Interviewer: The target is a ParB-like protein from Hyphomicrobium: MYDALAFDYHWPRKTLSTAHPYETAQRRNRMAVGALLQAPLEALRPTQMAVGMRSVTRKQRKVENRAGKRKKIEKLLCKRPIPAVRGPDGALFIVDHHHFGLALCLAQVKTAYVHVIDDISQLSRHAFWQRMEAEGRLYPYDEFGRRIPPSLLPTSLHALRHDPFRDLAWEVREAEGFDKAPEPYAEFHWANFFRERIPLSTIRRDPKEAIRLALKLCRSKDAAELPGYAH

The starting nanobody is: EVQLVESGGGVVQPGGSLRLSCAASGFTFPNAQNYWYRQAAGIERELIASIFLFEVTQYVDSVKGRFTISRDNSENTMYLQMNSLRAEDTGLYYCAANEFSPGTLSLYSYWGQGTLVTVSS

Co-folded model of the target and the binder:
Amino acid sequence: MYDALAFDYHWPRKTLSTAHPYETAQRRNRMAVGALLQAPLEALRPTQMAVGMRSVTRKQRKVENRAGKRKKIEKLLCKRPIPAVRGPDGALFIVDHHHFGLALCLAQVKTAYVHVIDDISQLSRHAFWQRMEAEGRLYPYDEFGRRIPPSLLPTSLHALRHDPFRDLAWEVREAEGFDKAPEPYAEFHWANFFRERIPLSTIRRDPKEAIRLALKLCRSKDAAELPGYAH
Amino acid sequence: EVQLVESGGGVVQPGGSLRLSCAASGFTFPNAQNYWYRQAAGIERELIASIFLFEVTQYVDSVKGRFTISRDNSENTMYLQMNSLRAEDTGLYYCAANEFSPGTLSLYSYWGQGTLVTVSS
């Protein structure tokens, strides 16, 4: 009899959206919700398909500037824990900081700090995805903004796809076209708004013009319900 | 088979010291993250100290400066040095570890059975 299989006890009271704490004592492999843990980056599963690779590259450079000094890289990692949900089979699904996670991978960092915000590892895969989406912890769209089944999301950070409009949204927020919103995935709503109105060829051939057009669109009535609208 | 076994608990006067040990078998501490929890009667178990790769540590405010988590990788043992003990430190102390499986990278958590610390006049 293994110790990991024998105990299913109360977790710390910092548990946010866990399964009922008094489920049978026979539940196994439950981890302490609310604890900070150090995870291999290869163990982290995304909850979105796409990133902006220009944003990732900028973050990668910042990480690389620190990677030669253990204290500096540890300070960075401790300050930016990646929020995650523990799902079926004990897998960790990150719910934010995808650009940072991929930047760490590309900078050859092996581990990151993870803050487990919920443990629903007892759910079936189907119920897990339903719960994640119901709680706003899933962005089941491909790199072209099209809805996909959650089972088609990448299983590793290395498999994240590039969306040029996600980078456009990031550039426009940096230029103060809209305010940073606290909701996860908020900048994808801006990316989709621009995707419908700005040709991809403009982004590729004249990125300054794409930013200028996007800034103008941020002031339009059509943007008024987007997260972080500032006009 | 993974086992964590705590030892070193006992009765101590306020202001005294104890050193708790957690011996591991079935896995090695350098590849795991290690924790100390405590549980007072009638209260939920609380995390009090963590140790990560490269000896990075964290403590809850109520024990900072008084408790020190450490490990000895050659002995596969984790420790909690408890100084300046107070009555409110009384409780059952557990060690815990998190480990990722090498094949599936699944997260497993392991707990000891606990060792009792009583701080009384």

Where do they meet?

Designer: The nanobody covers the target strand from Ala35 to Pro40, along with nearby residues including Met31, Ala43, Arg86, Leu92 and Tyr113. All structures and binding effects here are computed, not measured. Numbering runs sequentially along each chain, without an antibody scheme.

Interviewer: Call the best design so far the reference. The nanobody's Phe54 touches target Arg70, while its Leu107 touches target Met31 and Leu37 and hydrogen-bonds through its backbone to Arg86 and Gly90. How does F54Y with L107W fare against the start?

Designer: About equally in the predictions, so the start remains the reference. The mutant's placement is uncertain, leaving no contacts to explain this.

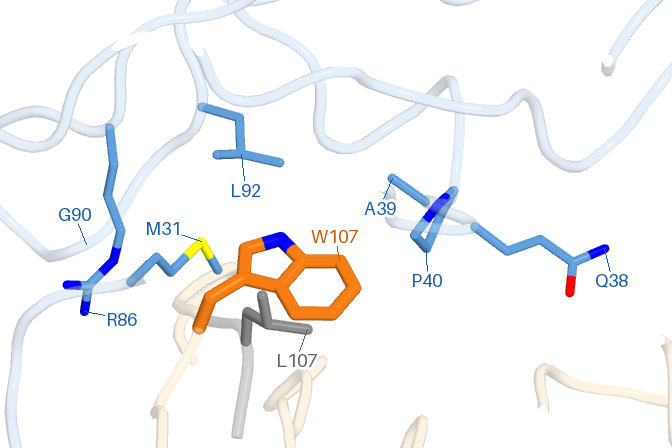
L107W, with the old side chain gray, the new one orange and target residues, including Met31, Arg86 and Leu92, blue. Only one of the repeated predictions is pictured each time, with dashes for its possible hydrogen bonds; only those that persist from model to model count as bonds in the text.

Interviewer: The nanobody's Gln33, in CDR1, hydrogen-bonds to target Gln38's backbone, and its Ser109 touches target Met31. Does Q33R with S109G gain or lose affinity?

Designer: It loses predicted affinity, and no reliable pose emerges. Arginine may crowd the strand, or glycine may loosen CDR3.

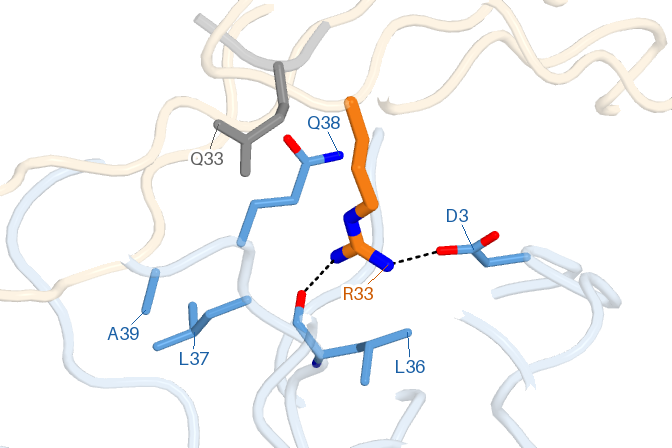
Q33R near target Leu37, Gln38 and Ala39.

Interviewer: In CDR2, Phe52 rests against target Leu36, Leu37, Gln38 and Tyr113. What's F52K likely to do to binding?

Designer: Likely diminish it, the predictions say. The new contacts are uncertain, but a charged lysine probably suits this largely hydrophobic patch poorly.

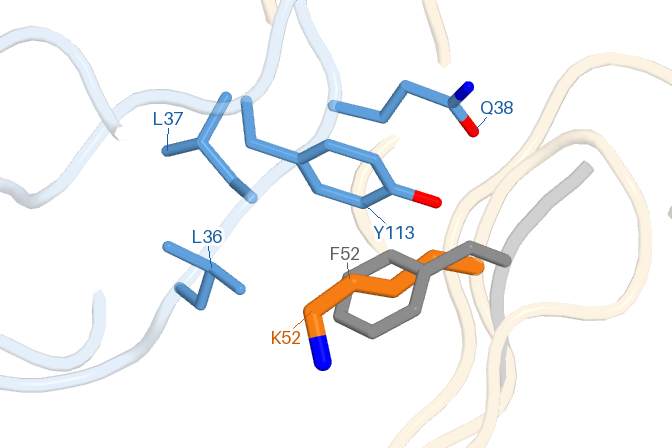
F52K overlaid on the reference pose, with target Leu36, Leu37, Gln38 and Tyr113.

Interviewer: So if I introduce Q33N, shortening the side chain that bonds to target Gln38, does binding go down?

Designer: No, predicted binding rises sharply, and this becomes the reference. Asn33 keeps the hydrogen bond and also touches target Leu37 as the pose shifts. The shorter amide may let the nanobody settle closer to the strand.

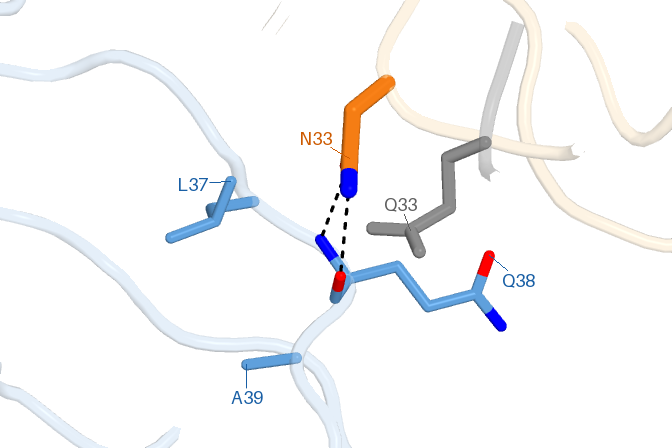
Q33N beside target Leu37, Gln38 and Ala39.

Interviewer: Tyr110, in CDR3, has no lasting target contact. Does Y110E favour binding or disfavour it?

Designer: It is predicted to disfavour it strongly. No dependable pose results, and the contacts don't explain the loss. Perhaps the ring supports the loop's shape.

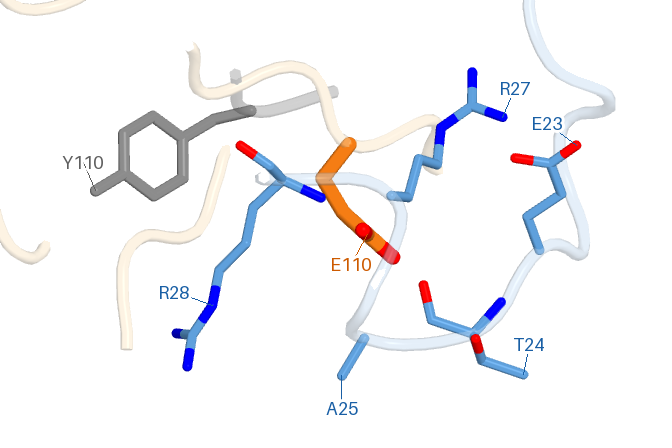
Y110E overlaid on the reference pose, near target Glu23, Arg27 and Arg28.

Interviewer: The nanobody's Phe54 still touches target Arg70. How does F54Y fare alone?

Designer: About equally, by prediction, so the reference stands. The pose shifts and Tyr54 has no consistent partner, suggesting the arginine contact matters little.

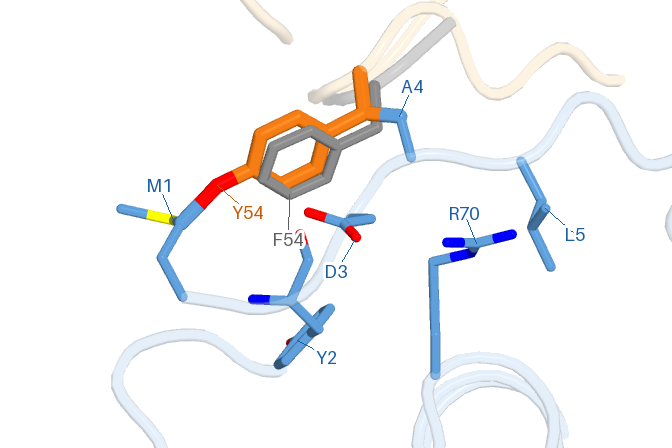
F54Y with target Met1 through Leu5 and Arg70.

Interviewer: In CDR3, Asn98 touches target Met31 and Leu37. The nanobody's Leu107, still held by its backbone bonds, touches target Leu37 and Arg86. Does N98R with L107I gain or lose affinity?

Designer: It loses much of its predicted affinity and cannot be reliably placed. Arginine may be too large, or isoleucine's branching may disturb those bonds.

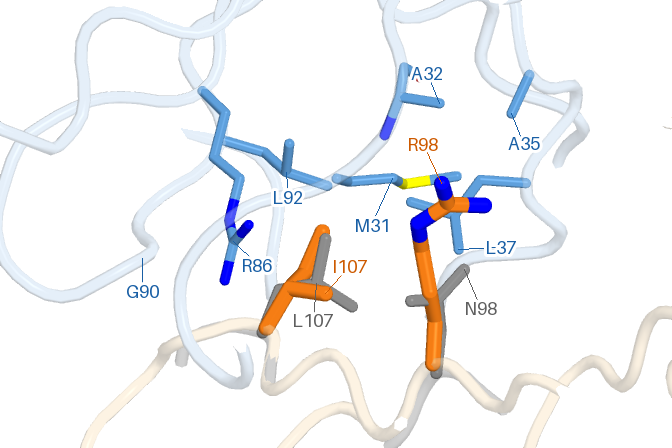
N98R and L107I overlaid on the reference pose, with target Met31, Leu37 and Arg86.

Interviewer: The nanobody's Phe52 now contacts target Leu36, Gln38 and Tyr113, and its Phe54 meets target Arg70. What's F52P with F54P likely to do?

Designer: Diminish binding, according to the predictions. In a shifted pose, Pro52 touches target Leu36, Leu37 and Tyr113, while Pro54 holds nothing steadily. Despite added contacts elsewhere, the nanobody's Leu53 loses its backbone hydrogen bond to target Gln38, possibly because the flanking prolines reshape CDR2.

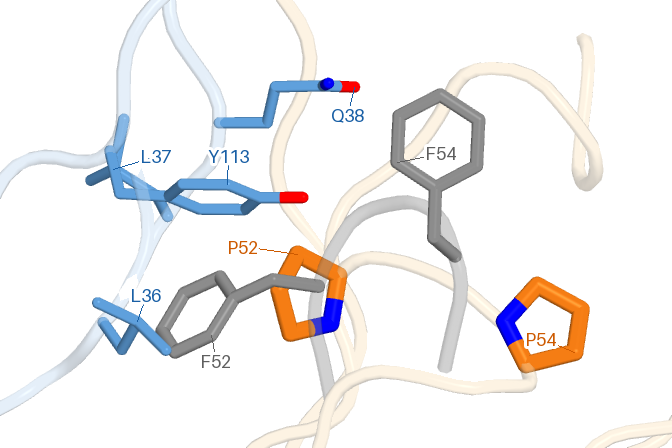
F52P and F54P near target Leu36, Gln38 and Tyr113, with the reference overlaid on the new pose.

Interviewer: The nanobody's Asn33 engages target Leu37 and Gln38, and its Leu107 engages target Leu37, Arg86 and Gly90. If I introduce N33Y with L107H, does binding go down?

Designer: Yes, predicted binding drops steeply, with no trustworthy pose. Tyrosine could crowd the strand, and histidine may be too polar for its patch.

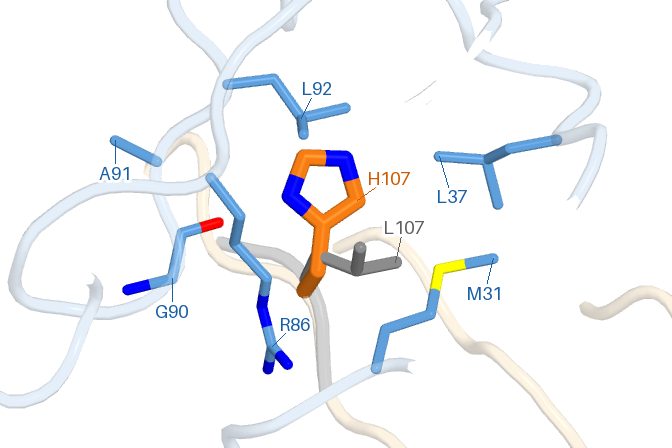
L107H overlaid on the reference pose, with target Leu37, Arg86 and Gly90.

Interviewer: Neither Pro30 in CDR1 nor Glu55 in CDR2 consistently touches the target. Does P30S with E55G favour binding or disfavour it?

Designer: Favours it in the predictions, and both join the reference. Neither new residue makes a steady contact, but the pose shifts: the nanobody's Phe52 trades target Gln38 for Leu37, and its Phe54 picks up Gln38. Greater loop freedom may help, though neither mutation can be singled out.

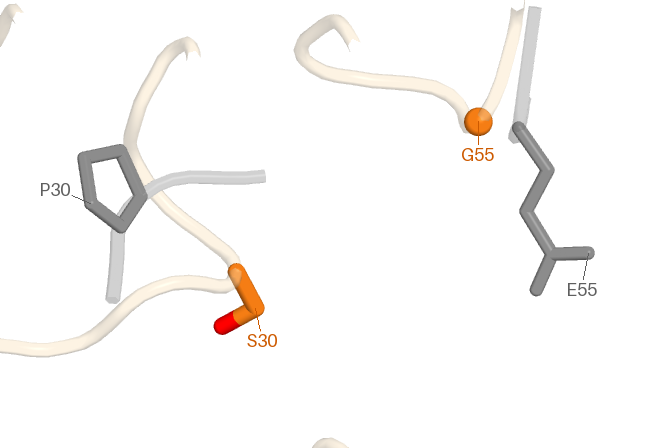
P30S and E55G, with the reference overlaid on the new pose and no target residue close enough to draw.

Interviewer: In CDR3, Ala97 grazes target Met31, and Phe100 lies against target Leu37, Ala39, Pro40, Ala43 and Leu92. How does A97S with F100E fare?

Designer: Far worse, as computed, and its pose is unresolved. Putting a charge on that hydrophobic patch is the likelier cause, though serine could contribute.

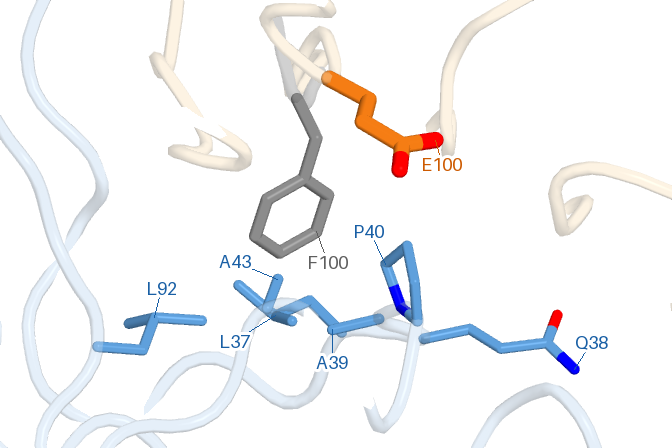
F100E among target Leu37, Pro40, Ala43 and Leu92.

Interviewer: The nanobody's Phe52 touches target Leu36, Leu37 and Tyr113. Its Ser106 touches target Gly90 and hydrogen-bonds to Asp89's backbone. Does F52L with S106P gain or lose affinity?

Designer: It is predicted to lose heavily. Without a credible pose, I can only infer that leucine covers less surface, or that proline removes the bond and bends CDR3.

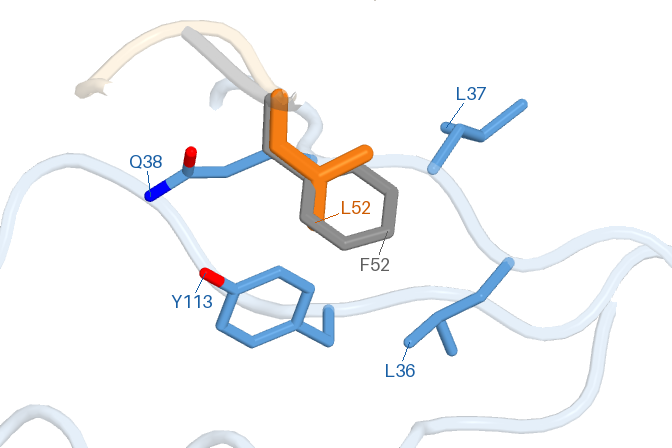
F52L overlaid on the reference pose, with target Leu36, Leu37 and Tyr113.

Interviewer: The nanobody's Asn34 has no regular target partner. Its Leu107 touches target Leu37, Arg86 and Leu92 and retains both backbone bonds. What's N34M with L107F likely to do?

Designer: It is expected to enhance binding, and becomes the reference. In a different pose, Phe107 keeps those bonds and spans target Met31, Leu37, Ala39, Pro40, Ala43 and Leu92. The ring plausibly fills this hydrophobic surface better, although the nanobody's Met34, lacking steady target contact, might help indirectly.

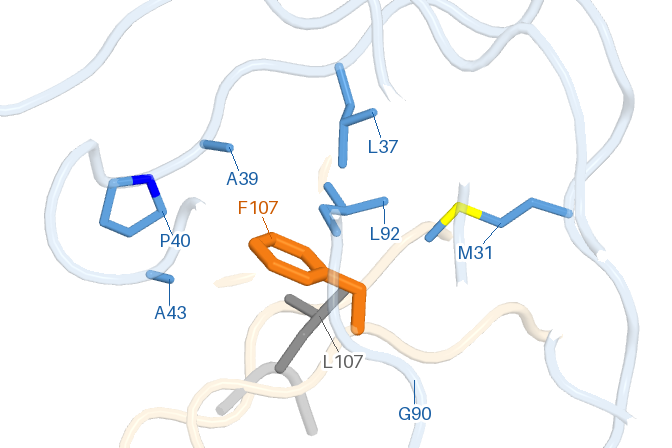
L107F among target Met31, Leu37, Pro40 and Leu92.

Interviewer: The nanobody's Asn33 still touches target Leu37 and bonds to Gln38, while Thr104 in CDR3 has no stable contact. If I introduce N33F with T104E, does binding go down?

Designer: Yes, modelled binding falls a long way, and the pose is uncertain. Phenylalanine cannot make asparagine's side-chain hydrogen bond, which may explain it, though glutamate's share is unknown.

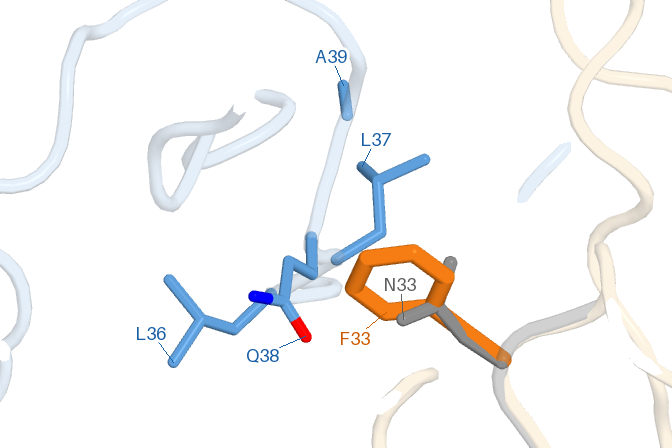
N33F overlaid on the reference pose, beside target Leu36 through Ala39.

Interviewer: In CDR3, Glu99 brushes target Arg27, and Leu105 touches target Ala43. Does E99L with L105M favour binding or disfavour it?

Designer: Disfavours it, by prediction. Met105 reaches target Glu42 and Ala43, but Leu99 finds no steady partner. The shifted nanobody gains a hydrogen bond to target Arg30 while losing contacts with Gln26, Arg27 and Asn29. Glutamate's charge may have helped hold that stretch nearby.

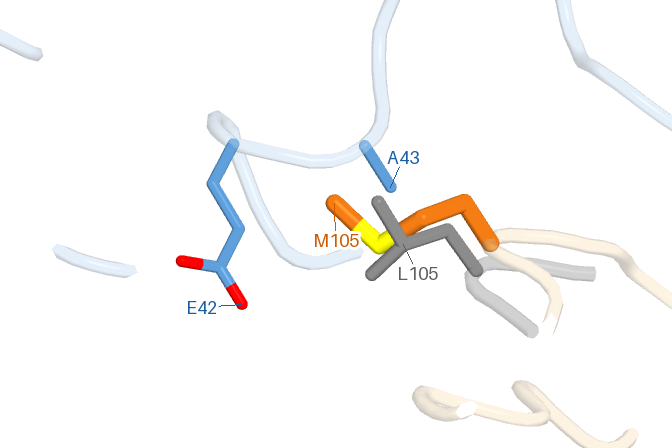
L105M beside target Glu42 and Ala43, with the reference overlaid on the new pose.

Interviewer: Which design ranks highest overall?

Designer: The one carrying P30S, Q33N, N34M, E55G and L107F, predicted to bind far better than the start: EVQLVESGGGVVQPGGSLRLSCAASGFTFSNANMYWYRQAAGIERELIASIFLFGVTQYVDSVKGRFTISRDNSENTMYLQMNSLRAEDTGLYYCAANEFSPGTLSFYSYWGQGTLVTVSS

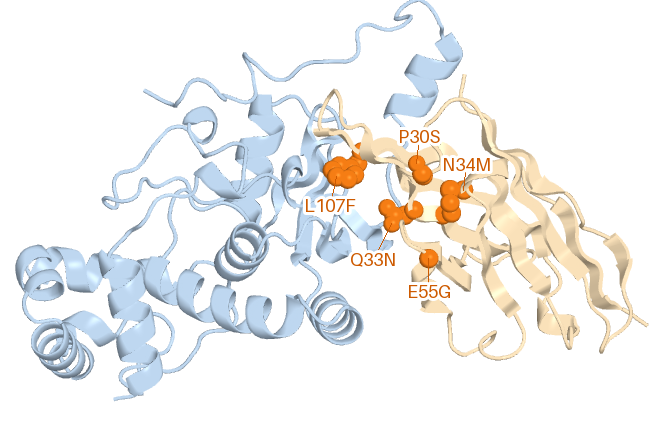
The final complex, with the target pale blue, the nanobody pale orange and side chains that differ from the start as orange spheres.

Interviewer: So what does this target want from a binder?

Designer: The predictions favour hydrogen bonds along its strand, with hydrophobic packing alongside. The nanobody's Asn33 and Tyr35 bond to the target backbone at Gln38 and Leu36, and its Leu53 backbone also bonds to target Gln38. A short amide at nanobody position 33 is the clearest single preference.

They also favour phenylalanine at nanobody position 52, against target Leu36 and Tyr113, and at 100 and 107, over target Pro40 and Ala43. The nanobody's Ser106 and the backbone at 107 anchor CDR3 to target Asp89, Arg86 and Gly90. Small residues at nanobody positions 30 and 55 are favoured as a pair, while 54 accepts phenylalanine or tyrosine.

On the nanobody, the predictions argue against lysine at 52 and glutamate at 110, whose tyrosine meets target Gln26 and Arg27 in the final model. Less certainly, because these mutations come in pairs, they discourage bulk at 33 or 98, charge at 100, losing Glu99, and proline at 52, 54 or 106.